# Designing a minibinder against the helix end of ribosomal protein uL29

The target is bacterial uL29, a protein of the large ribosomal subunit. The site poses a mixed chemical problem. Along one target helix lie two aromatic rings (F30 and F34), a positive charge (R33) and a small greasy stretch (L36, A37). The helix then gives way to a loop (G39, Q40, L41, E42, P44), where polar backbone groups may be open to partners. A binder must bury the rings, answer the charge and find something useful to do at the loop.

Target sequence: MKARELQELRQGSSPQDLQEKVQDLKSELFNLRFQLATGQLENPMRIREVKKSIAQIKTILREKELRAFEQ

Starting binder, a 77-residue minibinder: PPLSLEERIERLRRDLEELERIVERAKLSPDLLERAEAIHEIAAEIRENGPPSPQVVSNLSNAARQVIEDWERERAQ

Predicted complex (target, then binder):
Amino acid sequence: MKARELQELRQGSSPQDLQEKVQDLKSELFNLRFQLATGQLENPMRIREVKKSIAQIKTILREKELRAFEQ
Amino acid sequence: PPLSLEERIERLRRDLEELERIVERAKLSPDLLERAEAIHEIAAEIRENGPPSPQVVSNLSNAARQVIEDWERERAQ
Repeated sequence: MKARELQELRQGSSPQDLQEKVQDLKSELFNLRFQLATGQLENPMRIREVKKSIAQIKTILREKELRAFEQ
Repeated sequence: PPLSLEERIERLRRDLEELERIVERAKLSPDLLERAEAIHEIAAEIRENGPPSPQVVSNLSNAARQVIEDWERERAQ
């Protein structure tokens, strides 16, 4: 996910919105893995991109949790 | 009648065991290794969260079977 998109998520999305995004990406990842398993996936790079995006959003969720706890 | 979810899971278990044995003992092409890795990752997700449907279990069995059959074809050449 691009840096601009990540900053927008940090500033403008609720934890619920972020959790929904993570779930959508997990669904996409699941489908991409089936495409890879059957030899139908042309660009395996998409799997790596989706995995990275999931990790980035989970980091944002942890950051929001920590800031809420400190306040 | 169509296979029950339990029967589909048992078929999946057998297919995954056969695939794992091949991965451990044979030399798979990079393509087959990549597909086998994807299959194992899907299986891990199903184990953690349950399968979304009985069809997903059968689709994974079919994918594993296809890798096994492709490997058998490669070794026969």

Nothing here was measured in a laboratory; the structures and the outcomes alike are computed predictions.

In the starting model, binder helix 2 did most of the work. I42 lay against target F30, R33 and F34, E41 formed a salt bridge with target R33, and R35 hydrogen-bonded to the backbone of target A37. Binder helix 3 added V56, N59 and L60 around the target's rings. Below, "the parent" means the best design so far, and each candidate is compared with it.

## 1. E34D + A38P + L60F

This candidate changed two helix 2 positions, E34 and A38, and one on helix 3, L60. It underperformed the parent in silico by a wide margin, so the starting design remained the parent.

In the parent, E34 touched target L36, A38 sat against target L36 and A37, and L60 covered target F34. The candidate had no reliable predicted placement, so its new contacts cannot be read. One likely contributor is P38, since proline fits poorly inside a helix, but the three changes were not separated.

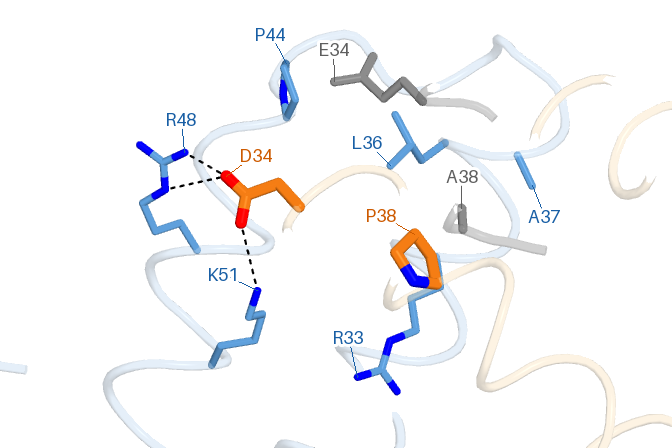
Close-up of E34D and A38P, with the old side chains in gray, the new ones in orange and target residues, including L36, A37 and P44, in blue. Here and below, any dashes link polar atoms that lie close in one sampled model; a bond that most other predictions lack is treated as absent in the text.

## 2. D31Y

Here a single change replaced the aspartate at position 31, near the start of binder helix 2. Predicted affinity increased, and D31Y was carried forward into a new parent.

D31 had made no lasting contact with the target. Y31 hydrogen-bonded through its side chain to the backbone of target G39 and L41, and lay against target E42. A plausible reason is that tyrosine offers both a large aromatic surface and a polar hydroxyl, which suits a loop with accessible backbone. Nearby contacts shifted too: binder R35 gained target L36 and G39, while binder A38 lost target A37.

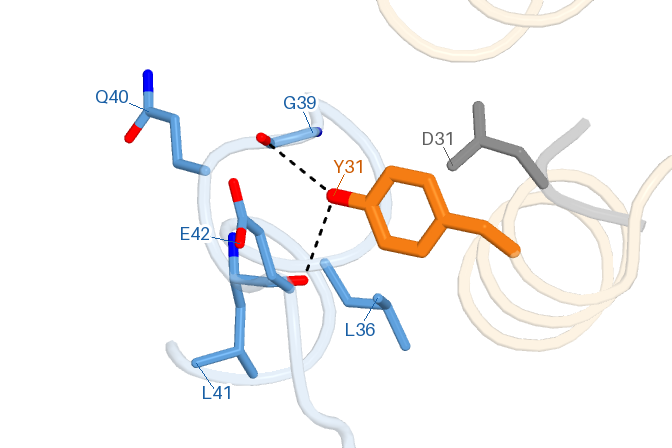
Close-up of D31Y beside target G39, Q40, L41 and E42.

## 3. Y31M + I39V + I42M

All three changes fell on binder helix 2 and put one nonpolar side chain in place of another or of tyrosine. Predicted affinity decreased sharply, and the parent was kept.

M31 lost the hydrogen bonds to the target loop and made no lasting contact there. V39 only grazed target A37, which I39 had covered. M42 still met target F30, R33 and F34, yet V56 and L60 on binder helix 3 both lost target F34. Methionine has no hydroxyl to replace tyrosine's, which may explain part of the loss; the shares of the three changes remain unknown.

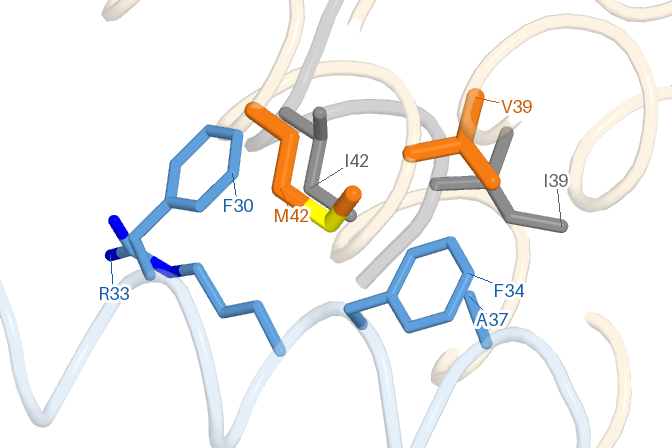
Close-up of I39V and I42M around target F30, R33, F34 and A37.

## 4. Y31F + E34Q + E45L

This candidate removed the hydroxyl from Y31, neutralized E34 and made position 45 greasy. It was predicted to be harmful, and the parent stayed in place.

F31 still rested on target G39 and E42, but the hydrogen bonds to the loop backbone were gone, as expected without a hydroxyl. Q34 had only faint contact with target L36, E42 and P44. L45 brushed target F30 and R33, where E45 had lain firmly against F30. The lost hydroxyl probably mattered, though the other two changes could also have contributed.

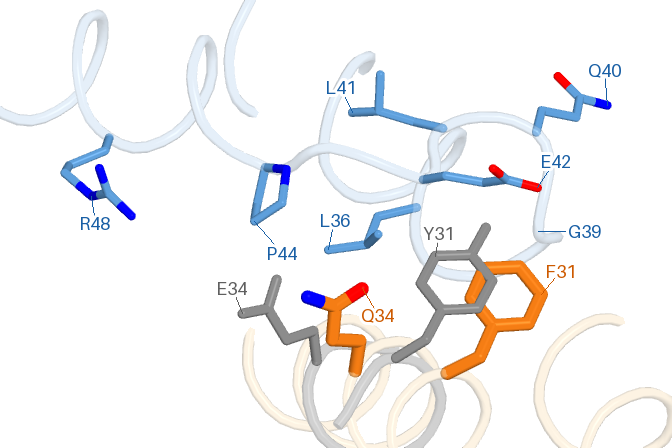
Close-up of Y31F and E34Q near target G39, L41, E42 and P44.

## 5. E45L + A63F

E45L returned, now joined by a much larger side chain at position 63 on binder helix 3. The candidate underperformed in silico by a large margin and was not carried forward.

E45 had met target F30, and A63 had rested on target A37. With the changes, the predicted complex was too uncertain to show what replaced those contacts. A bulky phenylalanine may not fit where alanine sat close to the target, but this pair cannot separate that effect from E45L.

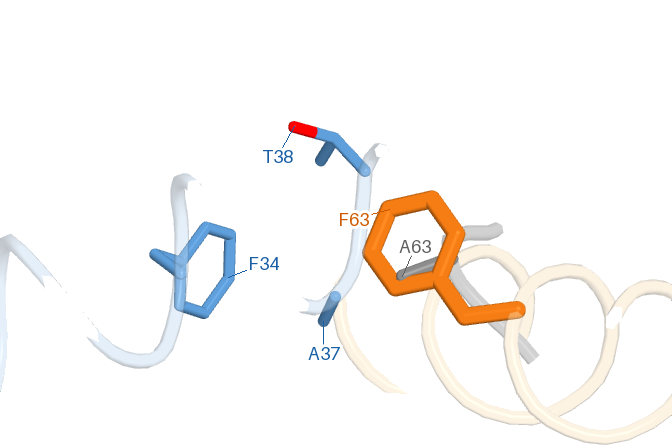
Close-up of A63F near target F34, A37 and T38.

## 6. E41W + I42V + Q66N

Two neighbors on binder helix 2 changed, along with Q66 on helix 3. Predicted affinity fell steeply, leaving the parent as it was.

E41 had held target R33 by a salt bridge; W41 still lay against R33 but, being uncharged, could not keep that bridge. V42 met the same target residues as I42, and position 66 had no lasting contact before or after. Elsewhere, Y31 lost its hydrogen bond to target L41, and V56 lost target F34. The missing charge pair is a reasonable suspect, not an isolated cause.

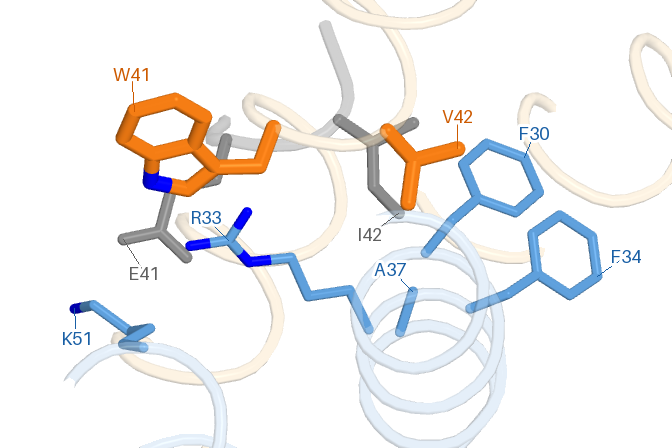
Close-up of E41W and I42V around target F30, R33 and F34.

## 7. E41R + I42V

This candidate kept the valine at 42 but put a positive charge at 41. It was predicted to be strongly harmful, and the parent was retained.

In the parent, E41 paired with target R33 while I42 covered target F30, R33 and F34. No dependable arrangement was predicted for the candidate, so the fate of those contacts is unknown. R41 would place like charges near each other, a likely source of repulsion, though I42V came with it.

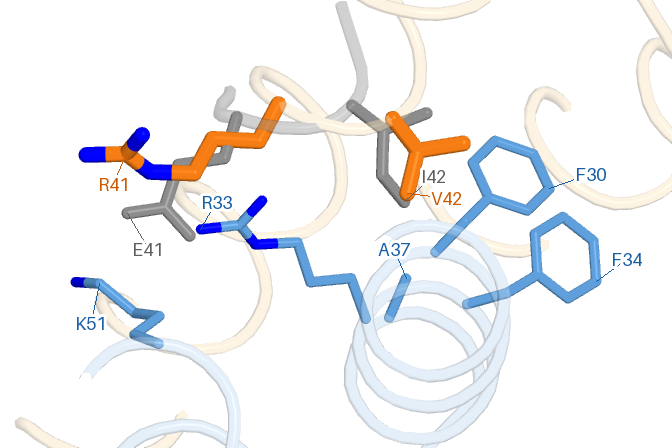
Close-up of E41R and I42V near target F30, R33 and F34.

## 8. I42V

Now the valine at position 42 was tried alone. Predicted affinity decreased, though less severely than in the two preceding candidates, and I42 was kept.

V42 still touched target F30, R33 and F34, so its own contacts do not explain the drop. Around it, binder Y31 lost its hydrogen bond to target G39, R35 no longer lay against target A37, and V56 lost target F34. Valine is smaller than isoleucine and may fill this spot less well. The result also suggests that the changes at 41 added harm in the earlier candidates, most directly for E41R.

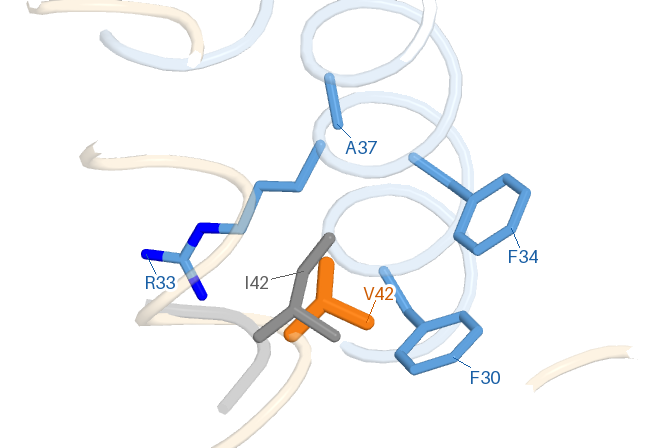
Close-up of I42V against target F30, R33 and F34.

## 9. Y31I + I42M + L60Y

This candidate altered the loop contact at 31 and two positions facing the target's rings. It fell far below the parent in silico, and none of its changes was carried forward.

Y31 had served the target loop, I42 had covered F30, R33 and F34, and L60 had met F34. The model gave no arrangement firm enough to compare. Isoleucine cannot form tyrosine's side-chain hydrogen bonds, which may be one cost; the effects of M42 and Y60 cannot be untangled.

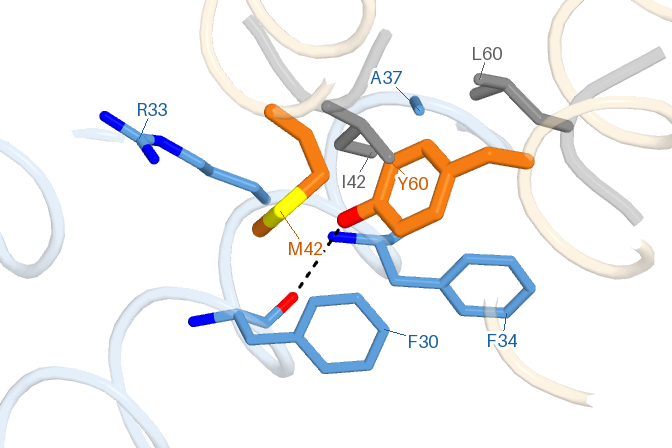
Close-up of I42M and L60Y near target F30, R33 and F34.

## 10. E34A + R35E + E45D

Three polar positions on binder helix 2 changed, including a charge reversal at 35. Predicted affinity dropped heavily, so the parent went on unchanged.

R35 had lain along target L36, A37 and G39 and hydrogen-bonded to the backbone of A37. E34 had touched target P44, and E45 target F30. The candidate's placement was too doubtful to read. E35 is shorter and negative, so it probably could not stand in for arginine, but A34 and D45 may also have played a part.

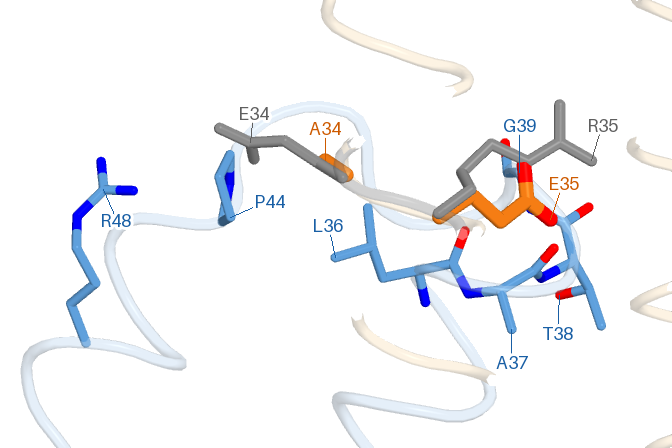
Close-up of E34A and R35E, with the variant laid onto the parent's pose, near target L36, A37, G39 and P44.

## 11. K27H + E34L

One change lay in the loop before binder helix 2, the other on the helix itself. Predicted affinity increased, and both K27H and E34L were carried forward.

Position 27 had no lasting target contact with either side chain. At 34, glutamate had touched target P44, whereas leucine lay against target L36. Exchanging a charge for a greasy side chain plausibly suits this nonpolar neighbor. Y31 also gained contact with target G39. The contacts point toward E34L, but K27H was never tested apart from it.

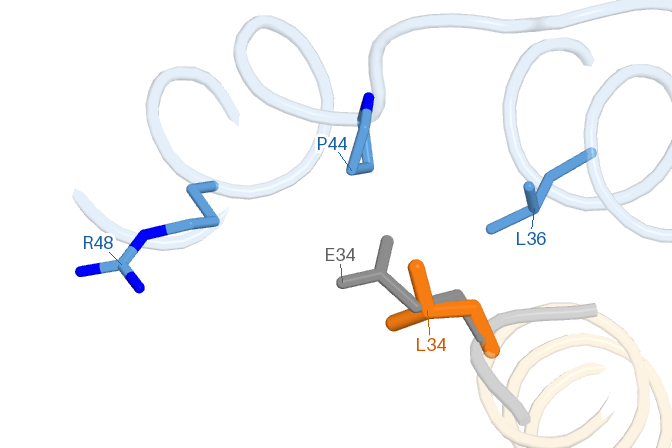
Close-up of E34L near target L36 and P44.

## 12. E41D + P51N + V56D

The changes shortened an acidic side chain at 41, altered the loop at 51 and placed a charge at 56 on binder helix 3. Together they were predicted to be harmless, with no clear gain, and the parent was kept.

D41 preserved the salt bridge to target R33, as its negative charge allows. Position 51 had no lasting contact either way. D56 held on to target F30 but lost F34, and binder P52 lost F30. Why those losses cost so little is not clear from the contacts.

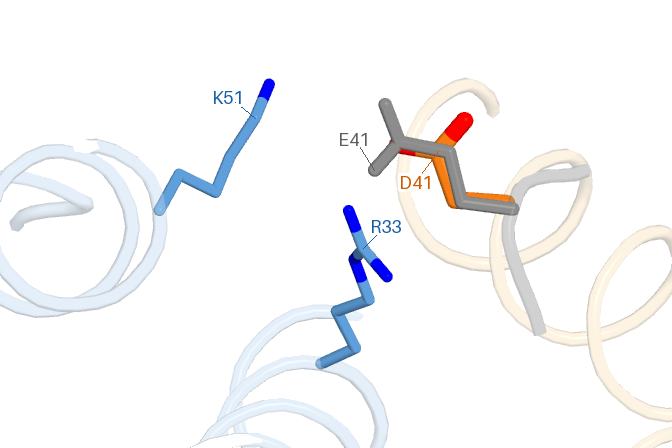
Close-up of E41D beside target R33 and K51.

## 13. R21E

This single change reversed a charge on binder helix 1. The candidate matched the parent in silico, and R21 was retained.

Neither R21 nor E21 made lasting contact with the target. That distance from the interface probably explains the neutral prediction.

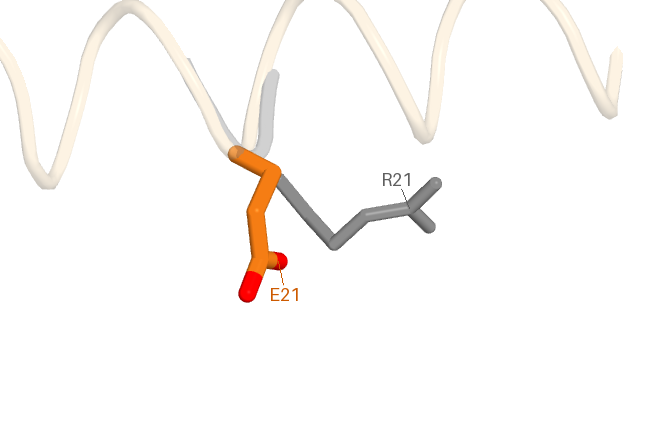
Close-up of R21E, with no target residue near enough to be drawn.

## 14. E41D + E45T + Q66I

E41D appeared again, this time with a small polar side chain at 45 and a greasy one at 66 on binder helix 3. The candidate outperformed the parent in silico, and all three changes were carried forward.

D41 kept its salt bridge to target R33, and T45 kept contact with target F30. I66 newly met target T38, which Q66 had not reached. Its nonpolar surface may have helped there, but the gain belongs to the set. It came despite losses elsewhere: Y31 from target G39, P52 from F30 and V56 from F34.

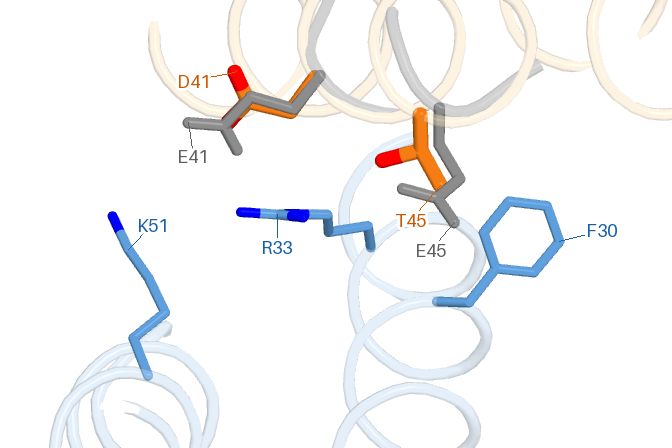
Close-up of E41D and E45T near target F30 and R33.

## 15. A38F + I42Y

Two positions on the target-facing side of binder helix 2 received large aromatic side chains. The candidate was predicted to be severely harmful, and the parent was not replaced.

A38 had sat against target R33 and L36, and I42 against F30, R33 and F34. The predicted complex could not be trusted in detail. Both new side chains are bulkier, so crowding is a reasonable inference, though neither was tried alone.

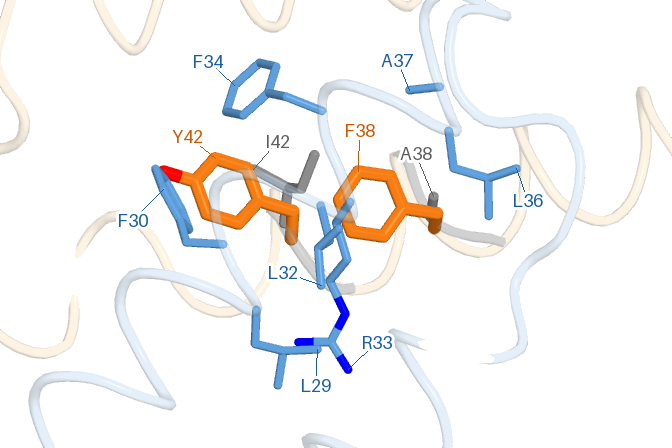
Close-up of A38F and I42Y, with the variant laid onto the parent's pose, near target F30, R33, F34 and L36.

## 16. Y31N + R35I + I46F

This candidate changed both hydrogen-bonding positions, 31 and 35, and enlarged the side chain at 46. Predicted affinity decreased by a large amount, and the parent remained.

Y31 had bonded to the backbone of target G39 and L41, R35 to that of A37, and I46 had met F30. No secure new contacts could be read. Isoleucine cannot form arginine's side-chain hydrogen bond, and asparagine is much smaller than tyrosine; either may have hurt, as may F46.

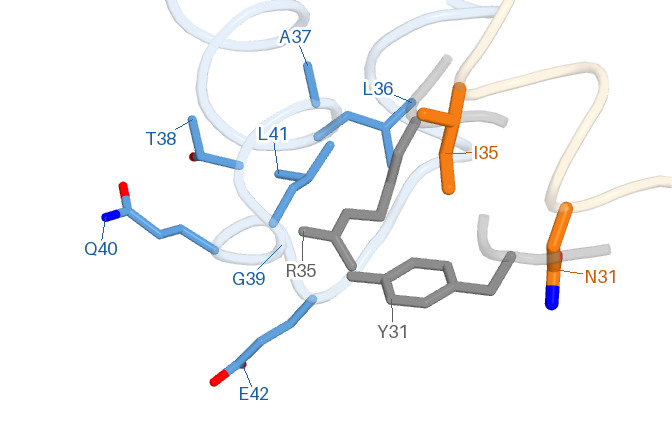
Close-up of Y31N and R35I near target A37, G39, L41 and E42.

## 17. E48A + P51N

One change removed a charge near the end of binder helix 2, and the other altered the loop after it. The candidate was predicted to be harmless, level with the parent, which was kept.

Neither position made lasting target contact before or after, which fits the absence of a clear effect.

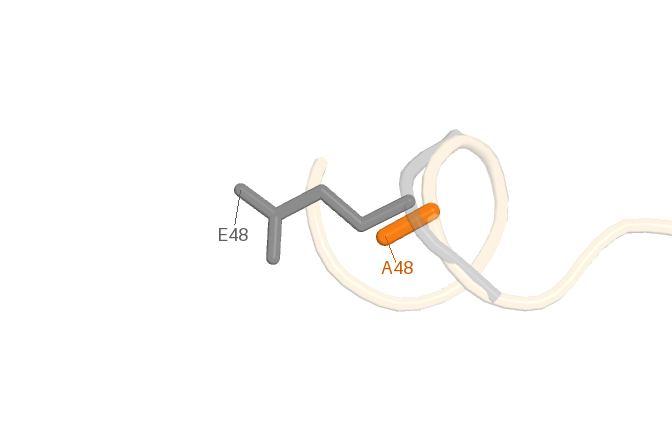
Close-up of E48A, with no target residue near enough to be drawn.

## The final design

The overall best was the parent from candidate 14, carrying K27H, D31Y, E34L, E41D, E45T and Q66I. Its predicted affinity was far higher than the starting design's, with a confident modelled interface.

Final binder: PPLSLEERIERLRRDLEELERIVERAHLSPYLLLRAEAIHDIAATIRENGPPSPQVVSNLSNAARIVIEDWERERAQ

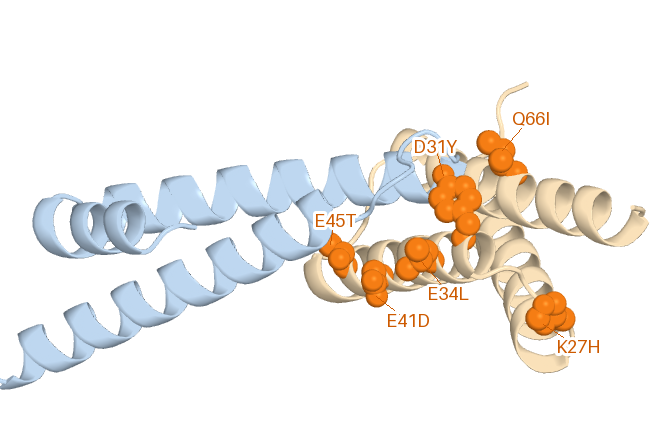
The whole final complex, with the target pale blue, the binder pale orange and the side chains that differ from the start as orange spheres.

## What this target wants from a binder

The predictions favor a binder helix that serves the target's rings, charge and loop together. At the loop, binder position 31 favors tyrosine, which gained on its own; the methionine, phenylalanine, isoleucine and asparagine versions all did worse, though always alongside other changes. Position 35 favors arginine, reaching the backbone of target A37, with the same caution about combined changes.

Facing target R33, position 41 favors a negative charge. Aspartate kept the salt bridge, whereas tryptophan lost it and arginine did badly. Against target F30 and F34, position 42 favors isoleucine: valine alone was worse, and methionine and tyrosine appeared only in failing sets. Position 38 seems to favor small alanine over proline or phenylalanine.

Leucine at 34 and isoleucine at 66 came with gains, which hints at a preference for greasy contacts there. Threonine at 45 was also part of a gain, while leucine there accompanied losses. None of these three was isolated. What the predictions advise against is losing the negative charge at 41, giving up the hydrogen bonds at 31 and 35, or forcing bulk into close-fitting positions such as 38. Changes away from the interface, such as R21E, mostly made little difference.